# Reading a nanobody's interface with YgiN

The starting design is a 121-residue nanobody (VHH) set against the quinol monooxygenase YgiN from Oryzihumus.

Target sequence: MTVLVEMDMPMPRELIEALGDKMGVHTKAPEGLVSHVLSETGEGCHVMDIWDSPEMFERFRDSELVPQMMSFLQERGMTPPEHLPDPKYTPVYDLVRGS

Starting nanobody: QVQLQESGGGLEQPGGSLRLSCATSGVISGFFRFGWYRQAPGKQRELVATFRLGGGIEYADFVEGRFTISRDNAKNTVYLQMNGLRPEDTAVYYCHAASFDFSRWKTEDYWGQGTQVTVSS

The two are predicted to dock like this:
């Protein structure tokens, strides 16, 4: 089931962009990703993704995002988080792309 | 606890040069910004130059090619070579580093005590 995946990432935009560059997300979209939206908040970034299923997002998170984030932090001598932000899943009833 | 220590400030003539240094007890690769700000009396603190994550460099427009930021990773030190000094460059220059604490999900900003640069008018 197509889902909206939302997360609050309370980290600076520079770090999110650097991680995205390391992962190459702008050159090849992960399998199952329909759209990826990042917006700035006063405390960091808000992620609003549309995925073909929660399982496809979780596969990407566990097989690519988490390992790449851990490698990124290790390269910089940074302590990894004890917990990642929890995703919120909302079923998508209708998706219309603009021109 | 990251500590920053500036040195190299002083009094100069217009057109003169100074080299500022900032040594850190922190790991430079763990900073997503590392560089220099300045504050003149009665003005807001403003960026002069900084390294960004991945080694990119940002200079303020007022630098106009007169200042060059560099670093020595083996010495955990960032430098600001200031050439063509002008009276309006008179300010306290602060070393700045920013890291991110993933255990608290917070940006940590570190500031030195500042070093005075005075350019005679």
């Amino acid at each position: 089931m197509t889902v909206l995946v939302e997360m609050d990432m309370p980290m600076p935009r520079e770090l999110i962009e650097a991680l995205g560059d390391k992962m190459g997300v702008h050159t090849k979209a992960p399998e199952g990703l329909v759209s990826h939206v990042l917006s700035e908040t006063g405390e960091g970034c808000h992620v609003m993704d549309i995925w073909d299923s929660p399982e496809m997002f979780e596969r990407f998170r566990d097989s690519e995002l988490v390992p790449q984030m851990m490698s990124f932090l290790q390269e910089r001598g940074m302590t990894p988080p004890e917990h990642l932000p929890d995703p919120k899943y909302t079923p998508v009833y209708d998706l219309v792309r603009g021109s | 606890q990251v500590q920053l220590q500036e040195s190299g400030g002083g009094l100069e003539q217009p057109g003169g040069s100074l080299r500022l240094s900032c040594a850190t007890s922190g790991v430079i690769s763990g900073f997503f910004r590392f560089g220099w700000y300045r504050q003149a009396p009665g003005k807001q603190r403003e960026l002069v130059a900084t390294f960004r994550l991945g080694g990119g460099i940002e200079y303020a427009d007022f630098v106009e090619g007169r200042f060059t930021i560099s670093r020595d990773n083996a010495k955990n030190t960032v430098y600001l070579q200031m050439n063509g000094l002008r009276p309006e460059d008179t300010a306290v220059y602060y070393c700045h580093a920013a890291s991110f604490d993933f255990s608290r999900w917070k940006t940590e900003d570190y500031w030195g005590q500042g070093t005075q640069v005075t350019v005679s008018s």

All structures and outcomes here come from computer prediction, and none from experiment. Numbering runs sequentially along each chain, without an antibody scheme.

The nanobody's CDR3 loop lays Phe100, Phe102 and Trp105 on a hydrophobic patch around target Met11. From CDR1, Phe32 covers target Pro12, Glu14 and Leu15, while Arg33 forms a salt bridge with Glu14. In CDR2, Leu53 rests against target Leu15, Ala18, Phe72 and Arg76. Each mutant is made by editing the nanobody's running best and is compared with it.

## The aromatic side chains of CDR3 and CDR1

Phe102Val edits a ring that sits among target Met11, Leu73, Met78 and Pro81. The mutant is predicted to impair binding severely, and it cannot be placed reliably on the target. Valine is hydrophobic too, but probably too short to fill this space.

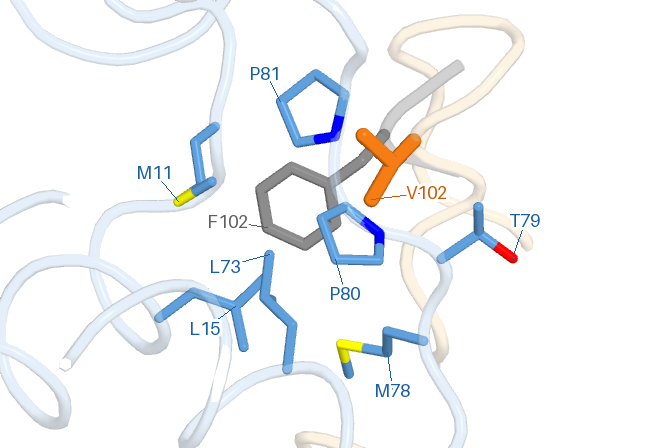
Phe102Val near target Met11, Leu73, Met78 and Pro81, with the old side chain gray, the new one orange and target residues blue. Only one of the repeated predictions is pictured each time, with dashes for its possible hydrogen bonds; a bond that most other predictions lack is treated as absent in the text.

Phe32Ile+Trp105Phe alters the ring over target Pro12, Glu14 and Leu15 and the indole against target Pro10, Met11, Pro81 and Pro85. It ranks lower, with an uncertain binding position. Both edits shrink a contact surface, and either could be responsible.

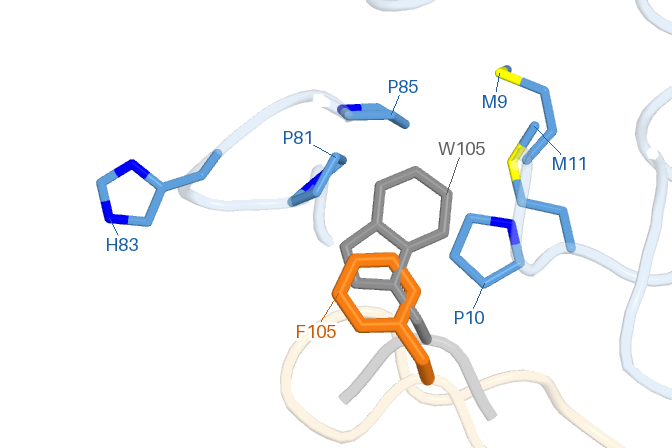
Trp105Phe with target Pro10, Met11, Pro81 and Pro85.

In Gly30Met+Phe32Tyr, a glycine that grazes target Arg76 and Met78 gains a side chain, and the ring at 32 gains a hydroxyl. This mutant is superior by the score and becomes the running best. Both positions keep the same partners, so the contacts neither explain the gain nor assign it to one edit.

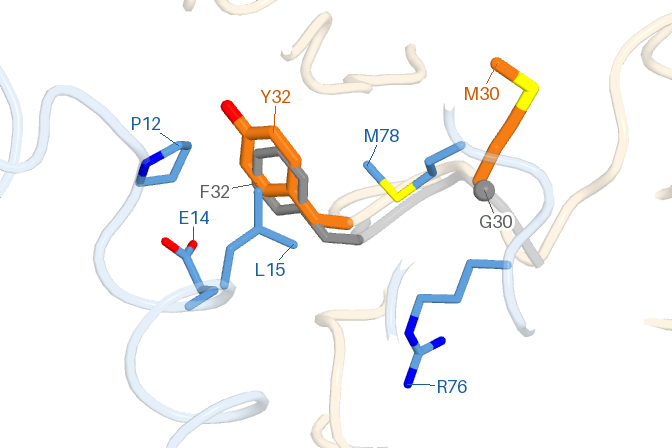
Gly30Met+Phe32Tyr beside target Pro12, Glu14, Leu15, Arg76 and Met78.

## The interface rim and its neighbours

Ser99Thr adds a methyl group to a CDR3 residue with no lasting target contact. Predicted binding is essentially unchanged, and the edit is not kept. Thr99 also stays clear; the binder's Met30 settles against target Met78, while its Phe100 loses target Pro10.

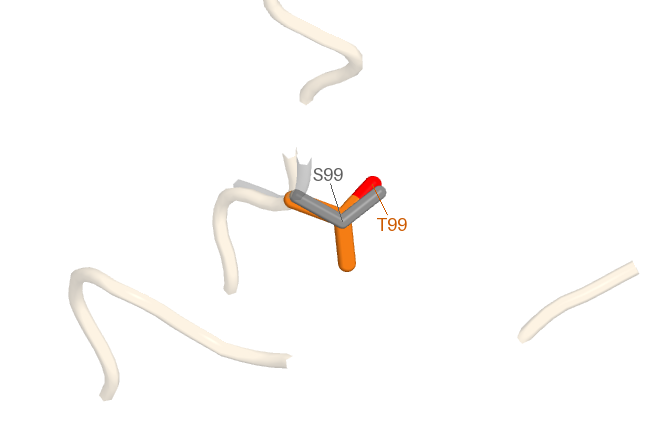
Ser99Thr, with no target residue near enough to draw.

Arg33Asn+Trp105Phe replaces the arginine paired with target Glu14 and the indole among the target's prolines. It ranks far lower, and no dependable complex emerges. Asparagine cannot form a salt bridge and phenylalanine covers less surface, so both edits may contribute.

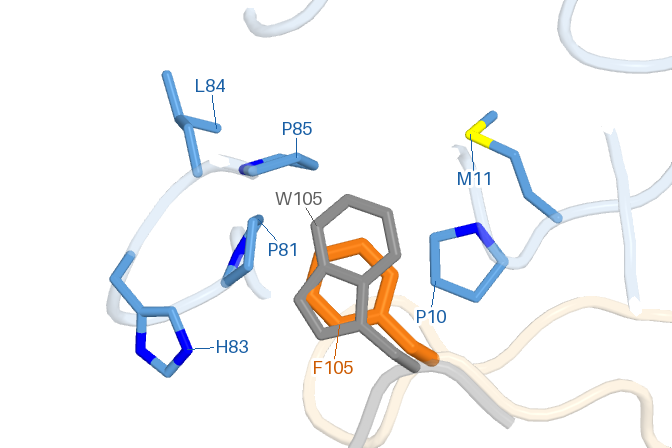
Trp105Phe near target Pro10, Met11, Pro81, Leu84 and Pro85.

Ile28Leu moves a branch point in a CDR1 side chain that makes no consistent contact. The mutant ranks level with the running best and is set aside. Leucine does not engage the target either, which likely explains the indifference.

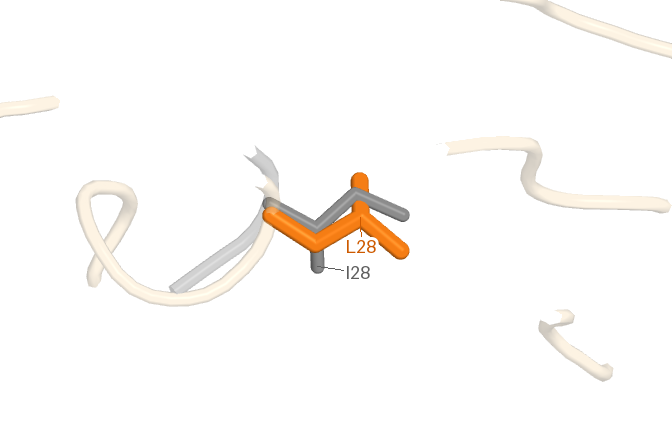
Ile28Leu, with no target residue in drawing range.

Met30Trp+Arg33Asn changes the methionine brushing target Arg76 and Met78, along with the arginine facing target Glu14. The pair is predicted to impair binding, and its placement is doubtful. Losing the salt bridge is a plausible cause, but so is the bulk of tryptophan.

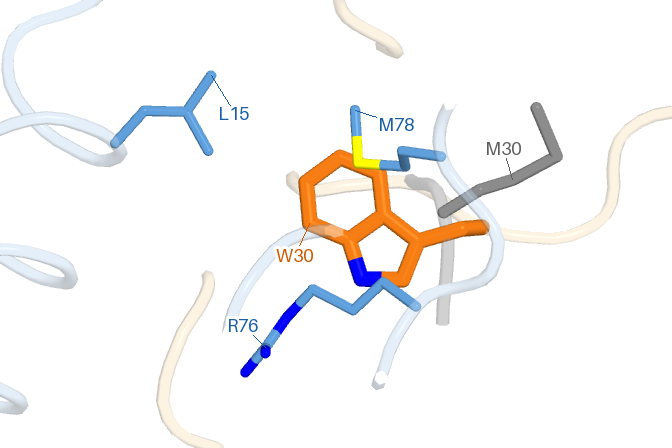
Met30Trp beside target Leu15, Arg76 and Met78.

Met30Tyr+Phe100Gln edits the same methionine and the ring lying on target Pro10, Met11, Pro12 and Leu15. It is far inferior by the score, with no trustworthy docking. A polar amide probably suits that nonpolar surface poorly, although Tyr30 may share the blame.

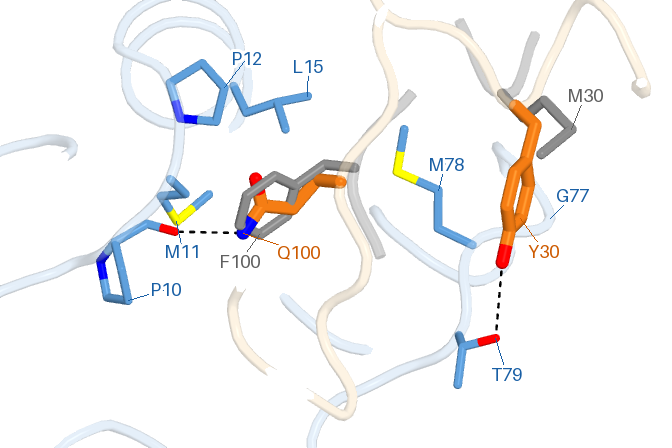
Met30Tyr+Phe100Gln with target Pro10, Met11, Pro12, Leu15 and Met78.

Ile57Thr makes a CDR2 residue smaller and more polar at a position without regular target contact. Predicted binding hardly moves, so the running best stands. Threonine likewise finds no partner.

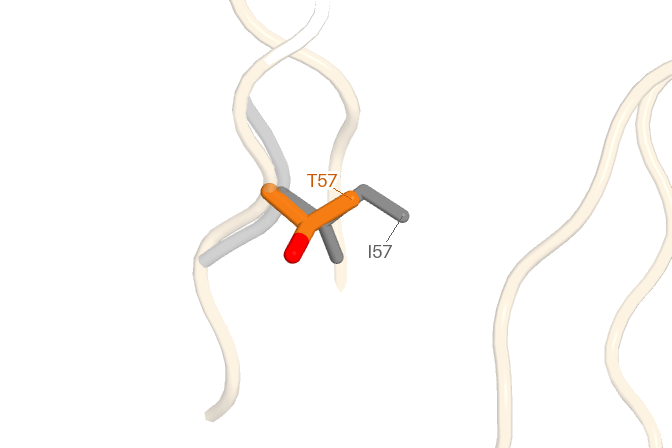
Ile57Thr, with no target residue close enough to show.

## Around target Leu15 and Pro12

Tyr32Phe+Phe102His restores the original ring over target Pro12, Glu14 and Leu15, and replaces the ring that touches target Met11, Leu73, Met78, Pro81 and now Leu15. The mutant ranks much lower and has no well-defined position. Since the starting design docks with Phe32, suspicion falls on histidine, which is smaller and more polar than phenylalanine.

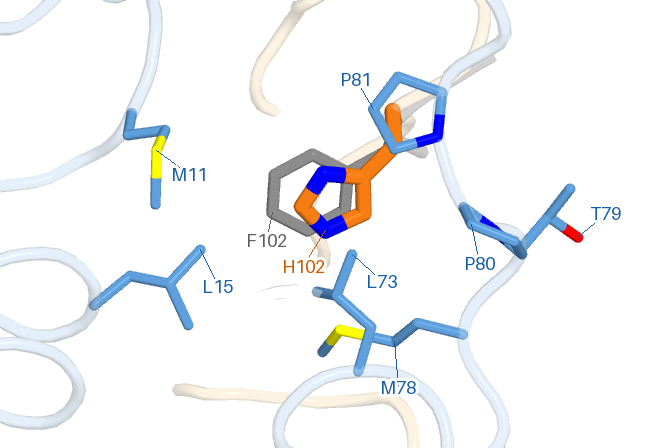
Phe102His among target Met11, Leu15, Leu73, Met78 and Pro81.

Ser29Ile+Leu53Tyr replaces a serine skimming target Glu75 and Arg76 and a leucine against target Leu15, Ala18 and Arg76. It is inferior by the score. Ile29 loses touch with the target, while Tyr53 meets Glu14, Leu15 and Ala18 and hydrogen-bonds to Arg76. The binder's Met30 also leans on target Met78. Added contacts need not mean a better design, and these leave the cause unclear.

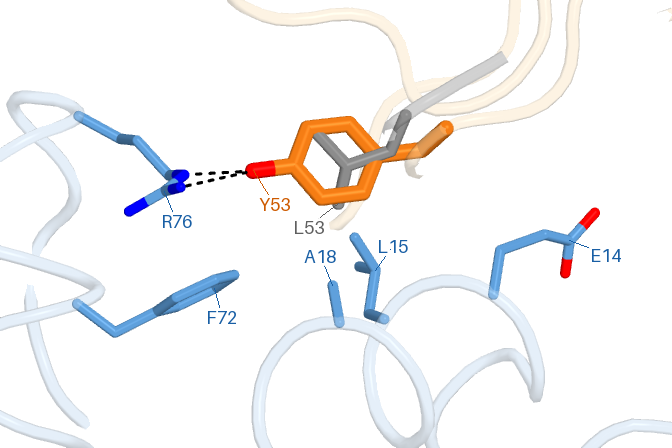
Leu53Tyr beside target Glu14, Leu15, Ala18 and Arg76.

Phe100Ile puts a branched chain in place of the ring on target Pro10, Met11, Pro12 and Leu15. This edit alone is predicted to impair binding greatly, leaving the complex unresolved. Hydrophobicity seems insufficient here; a flat aromatic face probably fits against the prolines better.

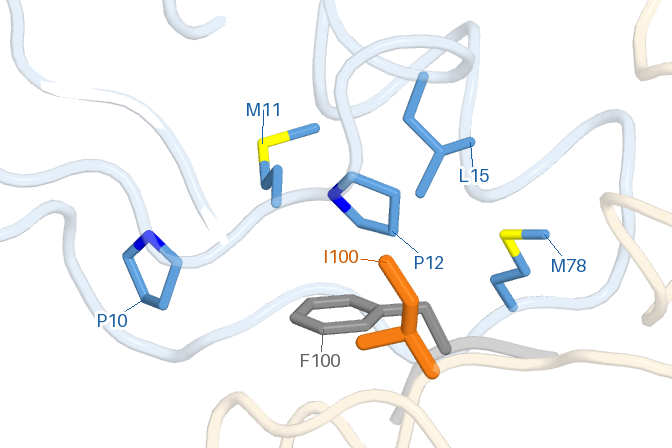
Phe100Ile with target Pro10, Met11, Pro12 and Leu15.

Thr107Pro changes a CDR3 residue in glancing contact with target Pro12. The mutant ranks higher and is carried forward. Pro107 has no persistent contact itself, but the binder's Phe102 now also reaches target Met69. Proline restricts the backbone, so it may hold the loop in a favorable shape.

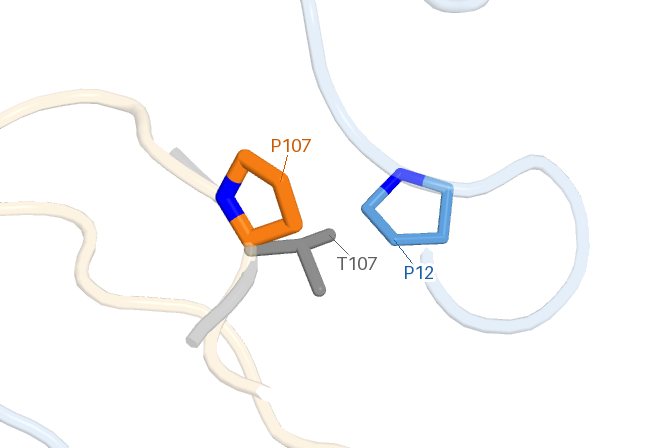
Thr107Pro near target Pro12.

Leu53Val+Phe100Tyr shortens the leucine against target Leu15, Ala18 and Arg76 and adds a hydroxyl to the ring spanning target Pro10 to Leu15. The two designs are comparable by the score, and neither edit is kept. Val53 touches Glu14 and Ala18, and the binder's Arg33 presses closer to Glu14. Tyr100 retains Met11, Pro12 and Leu15 and hydrogen-bonds to the Pro10 backbone. That fits a need for a ring at 100, though the edits could offset each other.

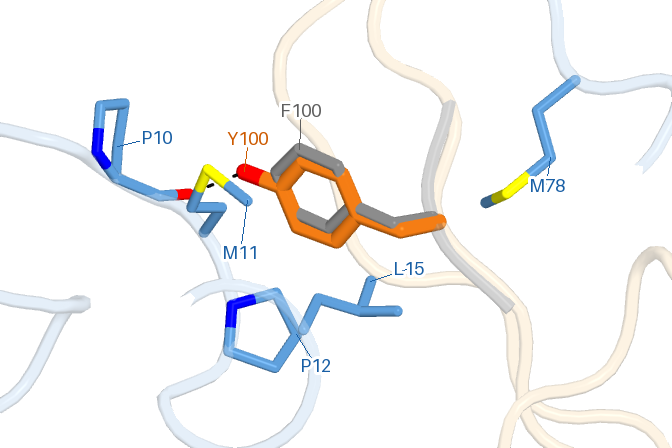
Phe100Tyr with target Pro10, Met11, Pro12 and Leu15.

Tyr32Trp enlarges the ring covering target Pro12, Glu14 and Leu15. It ranks lower. Trp32 keeps those partners, and the binder's Leu53 gains contact and a backbone hydrogen bond with Glu14, but its Phe102 loses target Met69. The larger ring may shift how the nanobody sits.

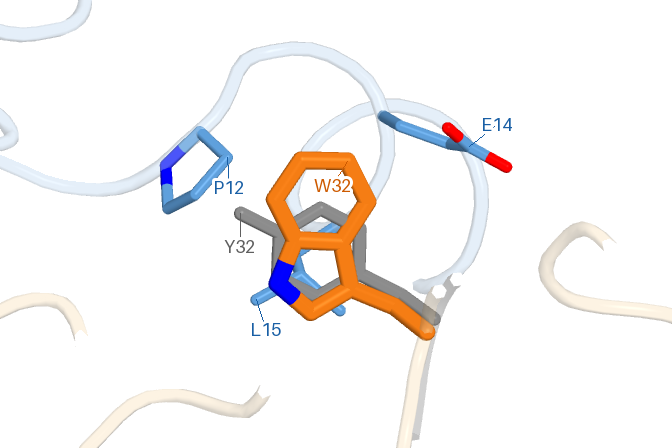
Tyr32Trp over target Pro12, Glu14 and Leu15.

## The target's helices

Ser29Phe replaces a serine that, in the running best, nestles against target Arg76 and hydrogen-bonds to its backbone. The mutant is far inferior by the score and cannot be positioned with confidence. Phenylalanine lacks the hydroxyl and may be too bulky for so close an approach.

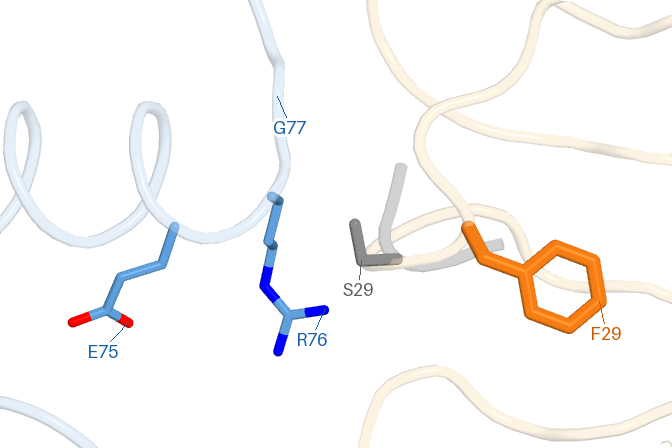
Ser29Phe in an overlay with target Glu75, Arg76 and Gly77.

Gly55Arg+Ile57Thr edits two CDR2 residues, neither in sustained contact with the target. It is predicted to improve binding and becomes the running best. Arg55 forms a salt bridge with target Glu17, despite lying near the like-charged target Arg13. Thr57 remains unengaged, and the binder's Leu53 trades target Leu15 for Glu14. Because Ile57Thr alone made little difference earlier, the new charge pair is the likely source of the gain.

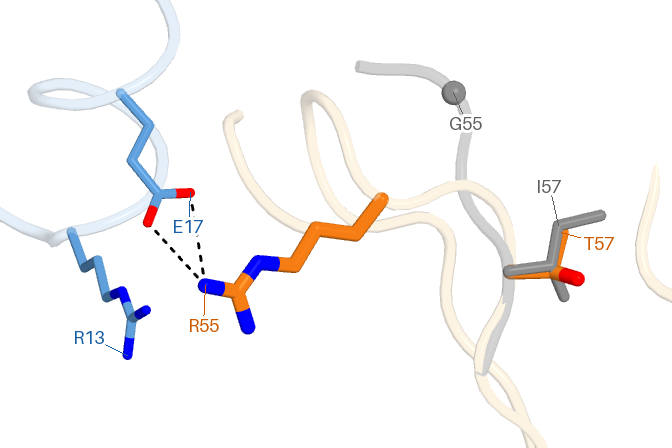
Gly55Arg+Ile57Thr in an overlay with target Arg13 and Glu17.

Tyr32Glu+Phe102Asn replaces the ring over target Pro12, Glu14 and Leu15 and the one among target Met11, Leu15, Met69, Leu73, Met78 and Pro81. It ranks far lower, with no credible binding arrangement. Glu32 could repel target Glu14, and asparagine probably leaves the hydrophobic pocket underfilled; their effects cannot be separated.

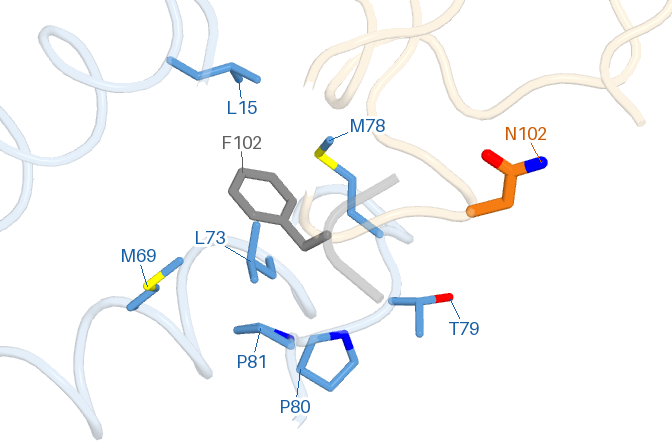
Phe102Asn in an overlay with target Leu15, Met69, Leu73, Met78 and Pro81.

## What the target wants from a binder

The overall best carries Gly30Met+Phe32Tyr+Gly55Arg+Ile57Thr+Thr107Pro. It ranks far higher than the starting design, and its modelled interface is moderately confident.

Final nanobody: QVQLQESGGGLEQPGGSLRLSCATSGVISMFYRFGWYRQAPGKQRELVATFRLGRGTEYADFVEGRFTISRDNAKNTVYLQMNGLRPEDTAVYYCHAASFDFSRWKPEDYWGQGTQVTVSS

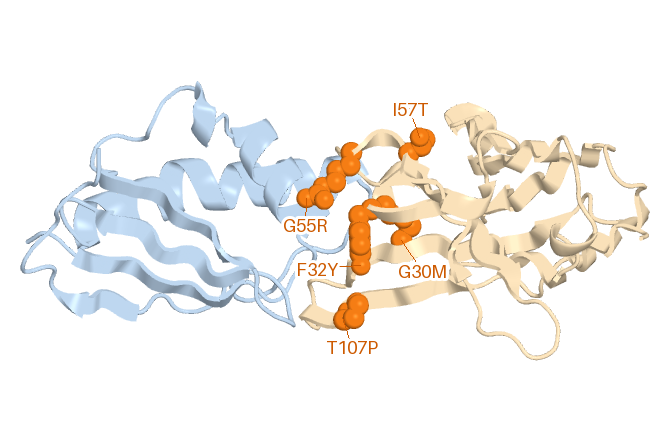
The final complex, with the target pale blue, the binder pale orange and side chains that differ from the start as orange spheres.

The predictions favor an aromatic CDR3 on the target's methionine- and proline-rich patch. Position 102 suits phenylalanine, and 100 suits phenylalanine or possibly tyrosine. Trp105 covers the neighbouring prolines and hydrogen-bonds to the backbone of target His83, though it is never edited alone. Proline at 107 appears to support this loop indirectly.

Along the helix bearing target Glu14 and Glu17, the predictions favor positive charge: the binder's Arg33 and Arg52 pair with Glu14, and its Arg55 with Glu17. A tyrosine-sized ring at 32 and leucine at 53 supply the packing. Beside target Arg76, the small polar Ser29 and the backbone of Met30 provide hydrogen bonds.

They disfavor smaller or strongly polar replacements at 100 and 102, bulky hydrophobic residues at 29 and tryptophan at 32. Removing Arg33 also looks risky, though the evidence comes only from paired edits. The modest edits at 28, 57 and 99, away from the contact surface, make little predicted difference.